A proline on one of the target's helices was the landmark of this site, a small nonpolar ring on a surface rich in glutamates. The target was TsaE from Eubacteriales, a tRNA threonylcarbamoyladenosine biosynthesis protein, and the binder was an antibody Fv. Nothing here was made or tested, and all structures and binding effects are predictions.

Target sequence: MKREIVSHCAADTEKAAFEFGKTLKAGDAVLYEGDLGAGKTTFTKGLARALGVDDVVTSPTFALVNEYSGKIPLFHFDLYRIETFDDLYAIGFFDYLERGGIIAAEWSENIPALFEELNDGNRAVYSVRIEKTGDNDRKILISSEEYL

Starting antibody: VH: DVQLQESGPSLVKPSQTLSLTCSVTGDTSFLNYWSWIRKFPGNRLEYMGYVYNSGKTYYNPSLKSRISITRDTSKNQYYLDLNSVTTEDTATYYCANGVFRYWGQGTLVTVSA VL: DIVLTQSPATLSVTPGNSVSLSCRASQSVYTLLHWYQQKSHESPRLLIKAATRLLSGIPSRFSGSGSGTDFTLSINSVETEDFGMYFCQQSANLPYTFGGGTKLEIK

Here is the predicted structure of the unmutated complex.
Amino acid sequence: MKREIVSHCAADTEKAAFEFGKTLKAGDAVLYEGDLGAGKTTFTKGLARALGVDDVVTSPTFALVNEYSGKIPLFHFDLYRIETFDDLYAIGFFDYLERGGIIAAEWSENIPALFEELNDGNRAVYSVRIEKTGDNDRKILISSEEYL
Amino acid sequence: DVQLQESGPSLVKPSQTLSLTCSVTGDTSFLNYWSWIRKFPGNRLEYMGYVYNSGKTYYNPSLKSRISITRDTSKNQYYLDLNSVTTEDTATYYCANGVFRYWGQGTLVTVSA
Amino acid sequence: DIVLTQSPATLSVTPGNSVSLSCRASQSVYTLLHWYQQKSHESPRLLIKAATRLLSGIPSRFSGSGSGTDFTLSINSVETEDFGMYFCQQSANLPYTFGGGTKLEIK
Repeated sequence: MKREIVSHCAADTEKAAFEFGKTLKAGDAVLYEGDLGAGKTTFTKGLARALGVDDVVTSPTFALVNEYSGKIPLFHFDLYRIETFDDLYAIGFFDYLERGGIIAAEWSENIPALFEELNDGNRAVYSVRIEKTGDNDRKILISSEEYL
Repeated sequence: DVQLQESGPSLVKPSQTLSLTCSVTGDTSFLNYWSWIRKFPGNRLEYMGYVYNSGKTYYNPSLKSRISITRDTSKNQYYLDLNSVTTEDTATYYCANGVFRYWGQGTLVTVSA
Repeated sequence: DIVLTQSPATLSVTPGNSVSLSCRASQSVYTLLHWYQQKSHESPRLLIKAATRLLSGIPSRFSGSGSGTDFTLSINSVETEDFGMYFCQQSANLPYTFGGGTKLEIK
């Protein structure tokens, strides 16, 4: 699956994320790519709304993970400082994975092997690339790899 | 139908910079990062590093500051520069993706005077 | 760096017999251990991903097992096309590392 969306404001980004989030199933993973300030947390707000989350969604930078209750739980990770699978175990990442909510991970490219571990035939794994194209403009690429 | 092809010189003199290009064709929408791997005489394989779709890089500490991996997304090309080469850098160089389902054909680079 | 030790270094086999190749990691790599075949003058070919996952197009006589530190590649009823080098590779920690290889040759 591959989809490209042009966004001109935060509301556009949230709307795109909301429509995408309606297609997610429990256990699915969303792996973000993009620089600081690209709109990853804004996208996650729209995703959370699709999952029935009423809480305020904020950046998980300080907490490393924010957990939200909804129709499907959302586990929002910041992997900026995470480099190894030992680091992932230390923050309890795989315990959250077993709980069957939606994983949304920022800075997932710090652990390239994470994609391989998650893409095991038991869930869909999505890449969300958010690229600044202007002050308020973004290009959002949503894609997934077929399990082989 | 992803295909990778390495190109560059087959002979490089000691102390020079080894520069290689990986050219990629096919549907790469699911491929997250691009790696360089080399095989020495005697069948030893060494992972050299990667460039991620975002431009983030990783370099094997064994190569220290000699290595640079870059990308040109408009050309679907990925580049390896290895500075200050010695005869110990003689190897077959591969670009690869998919940990590692996709490999180029490999290019033998000989470092000699 | 995680060291992968492959044994035996050379394995001589008569076609039709079954073999097992060993890969041992110096620390846990979870299931993130991959097996490759490389024939002369060819690029490596991924056979088994994540210890046990046989890639599409790879003959079913190949299978993989193990987790943590000890891994095995098995070939039931070796065929003449199976001769060549076999490597394991871990992707749990950077830098990724490869084993020293097992040469599978005709007896």

Numbering runs sequentially along each chain, without an antibody numbering scheme. Antibody residues are labelled heavy or light, and all others belong to the target. The proline, P112, initially lay against heavy Y33 and heavy Y50. Each design was built from the best one so far, called the parent.

## Design 1: heavy N32R

Heavy N32, in CDR-H1, only grazed E33, F115, S127 and R129. For the N32R variant, the interface was predicted to bind better, and it became the parent. The arginine formed a salt bridge with E33 and lay against F115, probably because its long, positive side chain could reach both. Elsewhere, heavy Y102 gained a hydrogen bond to E145, and light S56 a backbone one to L148.

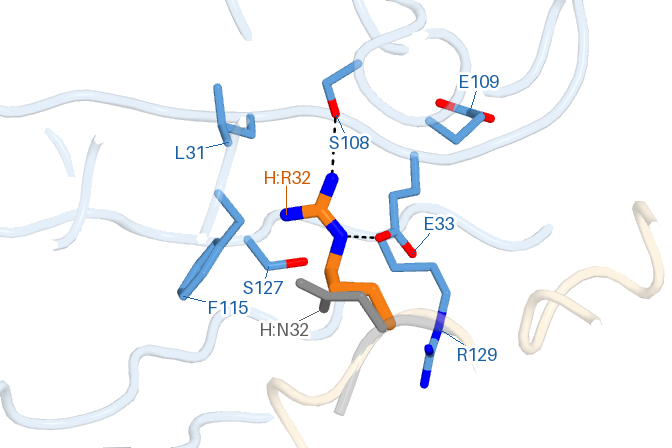
Heavy N32R, with the old side chain gray, the new one orange, and target residues including E33, F115 and R129 blue. Dashes in these pictures mark polar contacts in a single prediction; the text follows the consensus of the predictions, so the two can differ.

## Design 2: light L32F and light K49F

Light L32, in CDR-L1, rested against F85 and E117, while light K49, in the framework, contacted E116 and hydrogen-bonded to its backbone. So, this variant versus the parent: predicted binding was far weaker. No reliable binding arrangement emerged. The rings may have crowded the interface, and phenylalanine could not donate lysine's hydrogen bond, but neither substitution could be blamed individually.

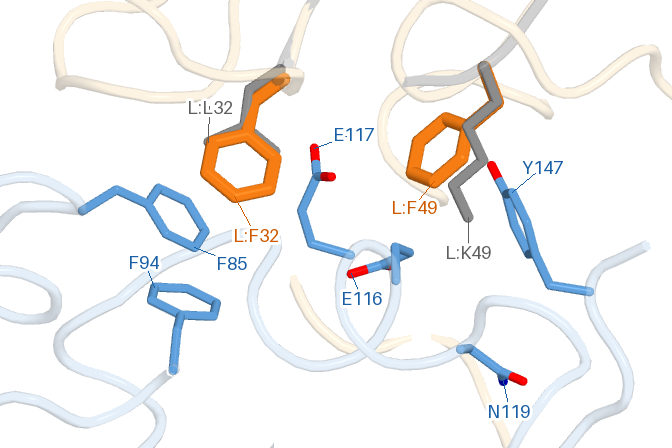
Light L32F and light K49F, with target F85, E116 and E117.

## Design 3: heavy V99S and light T31D

Heavy V99, in CDR-H3, lay against E116, and light T31, in CDR-L1, just brushed E117. With both substitutions adopted, the target was expected to be held more tightly, and this became the parent.

The serine still contacted E116, while the aspartate sat near the like charge of E117, hardly an obvious benefit. The gain may have been indirect: heavy R32 added a salt bridge with E116, heavy S54 hydrogen-bonded to E109, and heavy Y50 to that residue's backbone. Hydrogen bonds from heavy S29, heavy Y102 and light K49 were lost. Neither substitution was tried alone.

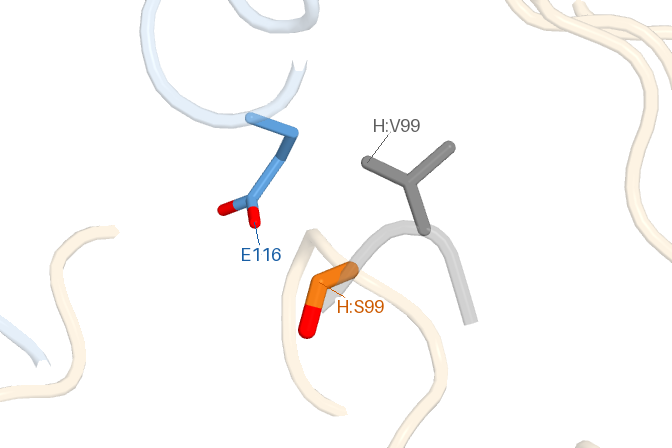
Heavy V99S, with target E116.

## Design 4: light Y30R

Light Y30, in CDR-L1, leaned on F85 and Y89 and hydrogen-bonded to D86. For the Y30R variant, modelled binding was worse. Of those contacts, arginine kept only Y89, and light R53 lost a hydrogen bond to the E116 backbone. Tyrosine probably suited this patch by combining an aromatic face with a hydroxyl.

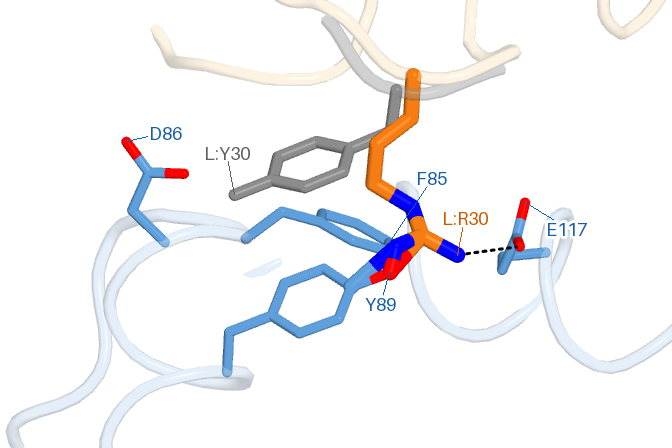
Light Y30R, with target F85, D86 and Y89.

## Design 5: heavy S54K

Heavy S54, in CDR-H2, hydrogen-bonded to E109. Set against the parent, the S54K variant was predicted to bind far more weakly. It could not be placed on the target with confidence. Lysine might seem a natural partner for glutamate, but the position may have needed serine's short hydroxyl, and target R129 offered a like charge nearby.

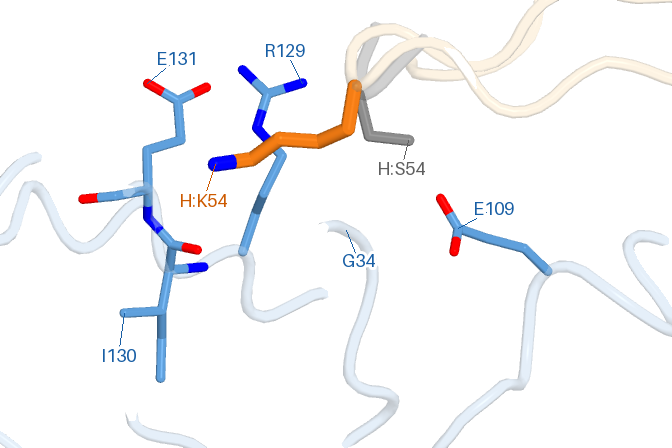
Heavy S54K laid onto the earlier design's pose, with target E109 and R129.

## Design 6: light L55F

Light L55, in CDR-L2, made marginal contact with L148. With phenylalanine there, the target was expected to be held about equally tightly, and the parent stayed. The ring did settle against L148, but contact with the target's terminal residue apparently counted for little.

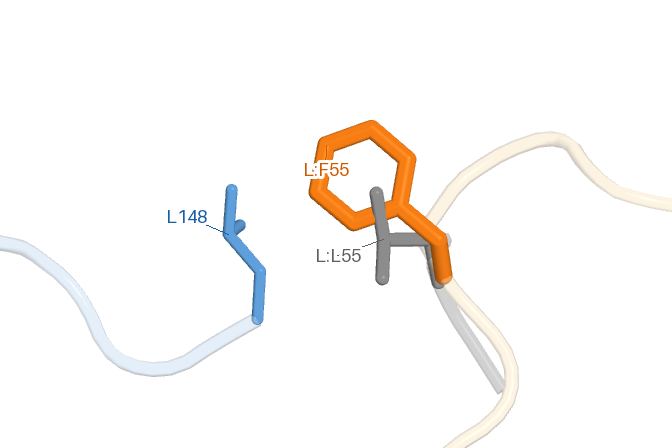
Light L55F, with target L148.

## Design 7: heavy Y33L

Heavy Y33, in CDR-H1, rested on P112. For the Y33L variant, the computed interface bound far worse. Leucine still touched P112, but heavy R32 traded its E116 salt bridge for a hydrogen bond to S127, heavy Y50 lost its bond to E109, and heavy Y52 lost contact with E33. Aromatic rings stack well on proline, and this one may also have positioned its neighbours.

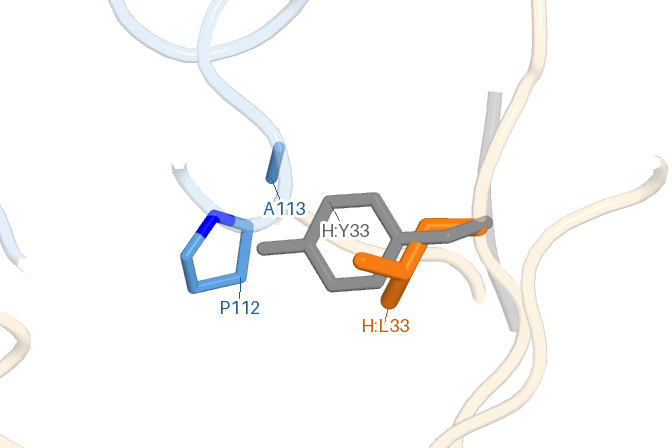
Heavy Y33L, with target P112 and A113 and the old binder laid onto the new pose.

## Design 8: heavy N53S

Heavy N53, in CDR-H2, scarcely reached R129. So, the N53S variant versus the parent: predicted binding was about the same, and the parent was retained. Serine formed a hydrogen bond to R129, which perhaps only replaced bonds to water.

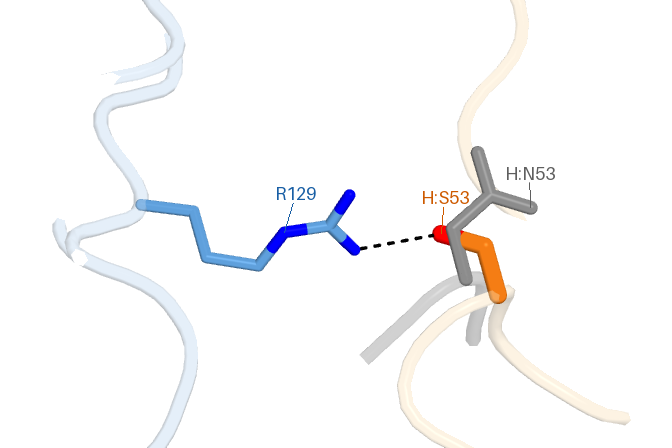
Heavy N53S, with target R129.

## Design 9: heavy Y52R and heavy S54D

In CDR-H2, heavy Y52 lay against E33, E109 and P112, and heavy S54 hydrogen-bonded to E109. Were both substitutions adopted, the expected hold on the target would be far weaker. The modelled placement was unreliable. Removing the ring and putting a negative charge beside E109 were both plausible causes. Like lysine, aspartate lacked the serine hydroxyl, though here its effect was not isolated.

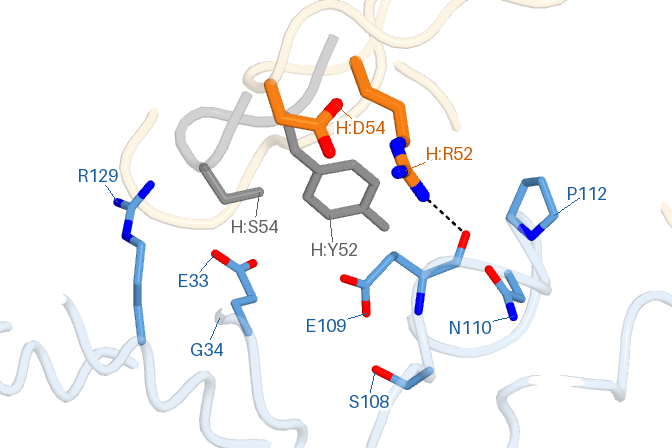
Heavy Y52R and heavy S54D, with target E33, E109 and P112.

## Design 10: heavy Y33V

Heavy Y33, the tyrosine on P112, was this time changed to valine. For this variant, predicted binding was worse. Valine touched P112 and A113, and the antibody shifted. E116 gained contact with heavy L31 and hydrogen bonds with heavy N97 and the heavy R32 backbone. However, heavy R32 lost F115 and its E116 salt bridge, and heavy S29 left K2. Both aliphatic replacements thus cost the same salt bridge, suggesting that the tyrosine helped set the binding geometry.

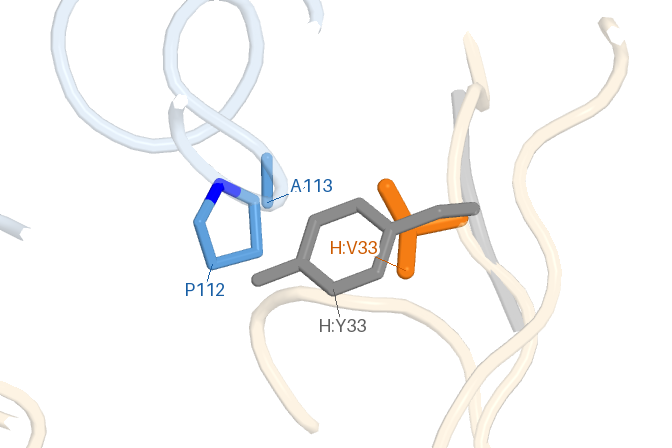
Heavy Y33V, with target P112 and A113 and the old binder laid onto the new pose.

## Design 11: heavy F30M and light A92V

Heavy F30, in CDR-H1, contacted E145, while light A92, in CDR-L3, skimmed T84 and F85. Compared with the parent, the variant was predicted to bind far more weakly. Methionine reached S143, S144 and E145, and valine only brushed F85. Heavy Y50 lost its bond to E109, and heavy Y52 lost P112. That disturbance may explain the decline, but it could not be assigned to either substitution.

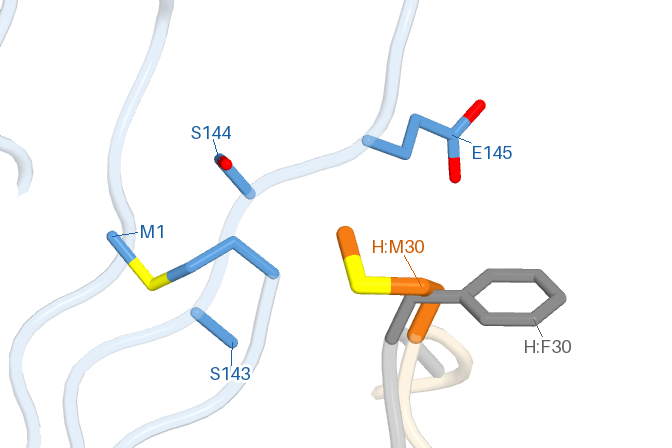
Heavy F30M, with target S143, S144 and E145.

## Design 12: heavy Y50L and light K49R

Heavy Y50, in CDR-H2, touched P112 and hydrogen-bonded to the E109 backbone, while light K49 formed a salt bridge with E116. With these substitutions adopted, the target was expected to be held more tightly, and the variant became the parent. Leucine kept P112 without the hydrogen bond, arginine only grazed E116 and L148, and heavy Y52 lost E33. These contacts did not explain the gain, nor which substitution produced it.

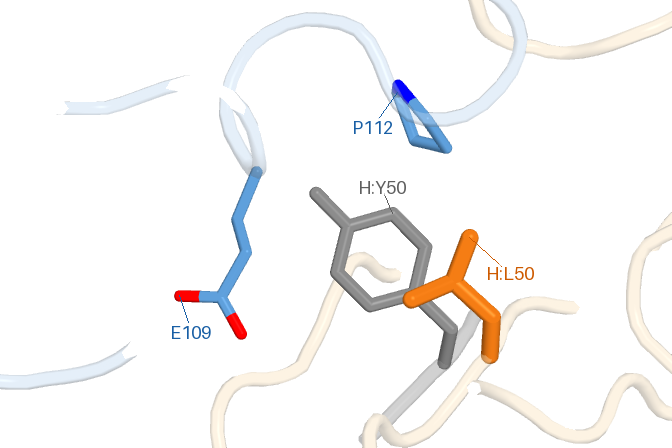
Heavy Y50L, with target E109 and P112.

## Design 13: heavy S99H and light Y96L

Heavy S99 sat against E116, and light Y96, in CDR-L3, lightly touched P112 and A113. For this variant, the interface was predicted to bind far worse. No trustworthy arrangement was found. Histidine may have been too bulky beside E116, or the tyrosine may have supported the surrounding loops.

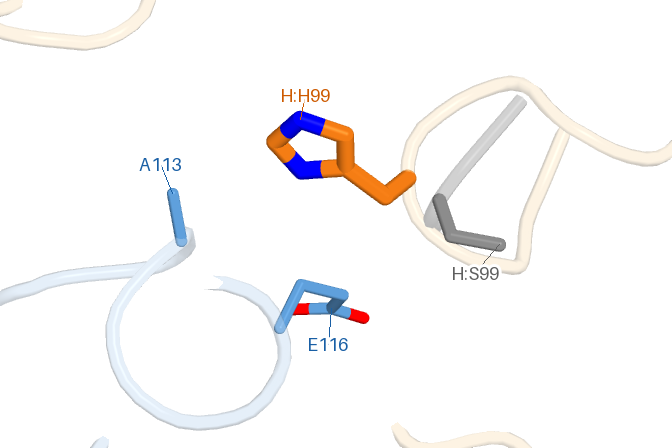
Heavy S99H, with target A113 and E116.

## Design 14: heavy S29G and heavy S99K

Heavy S29, in CDR-H1, contacted K2, and heavy S99 contacted E116. So, this variant versus the parent: computed binding was far weaker. Glycine hardly reached K2 and S143, while lysine kept E116 and added a salt bridge with E145. Glycine may have loosened its loop, or lysine, like histidine, may have been too large; the pairing left this unresolved.

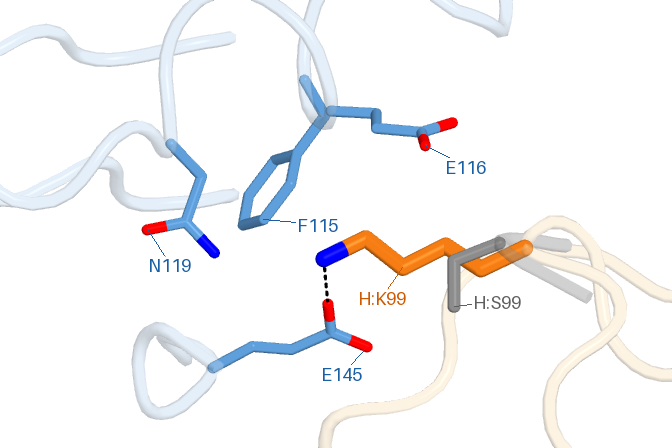
Heavy S99K, with target E116 and E145.

## What the target wanted

Design 12 was the best overall, carrying heavy N32R, Y50L and V99S with light T31D and K49R. It was predicted to bind far better than the starting antibody, with a confidently modelled interface.

Its sequence: VH: DVQLQESGPSLVKPSQTLSLTCSVTGDTSFLRYWSWIRKFPGNRLEYMGLVYNSGKTYYNPSLKSRISITRDTSKNQYYLDLNSVTTEDTATYYCANGSFRYWGQGTLVTVSA VL: DIVLTQSPATLSVTPGNSVSLSCRASQSVYDLLHWYQQKSHESPRLLIRAATRLLSGIPSRFSGSGSGTDFTLSINSVETEDFGMYFCQQSANLPYTFGGGTKLEIK

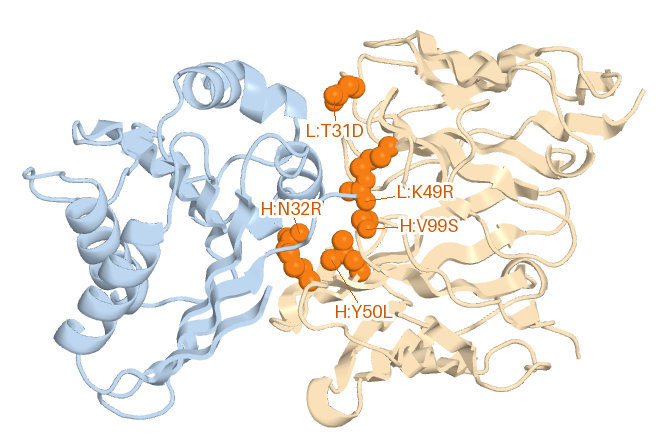
The final complex, with the target pale blue, the antibody pale orange, and side chains that differ from the start as orange spheres.

The predictions favored arginine at heavy 32, bridging E33 and E116 while lying against F115, the only gain traced to a single substitution. They favored tyrosine at heavy 33 on P112, tyrosine at light 30 against F85, D86 and Y89, and a small hydroxyl at heavy 54 for E109. Support for serine at heavy 99, leucine at heavy 50 and light 32, and tyrosine at heavy 52 was less direct, coming from paired substitutions.

Extra contact with L148 or R129 brought no clear predicted benefit. The predictions argued against aliphatic replacements at heavy 33 and, tentatively, bulk at heavy 99. Above all, they cautioned against adding positive charge merely because the site was acidic: it helped at heavy 32, but hurt where it displaced the tyrosine at light 30 or the serine at heavy 54.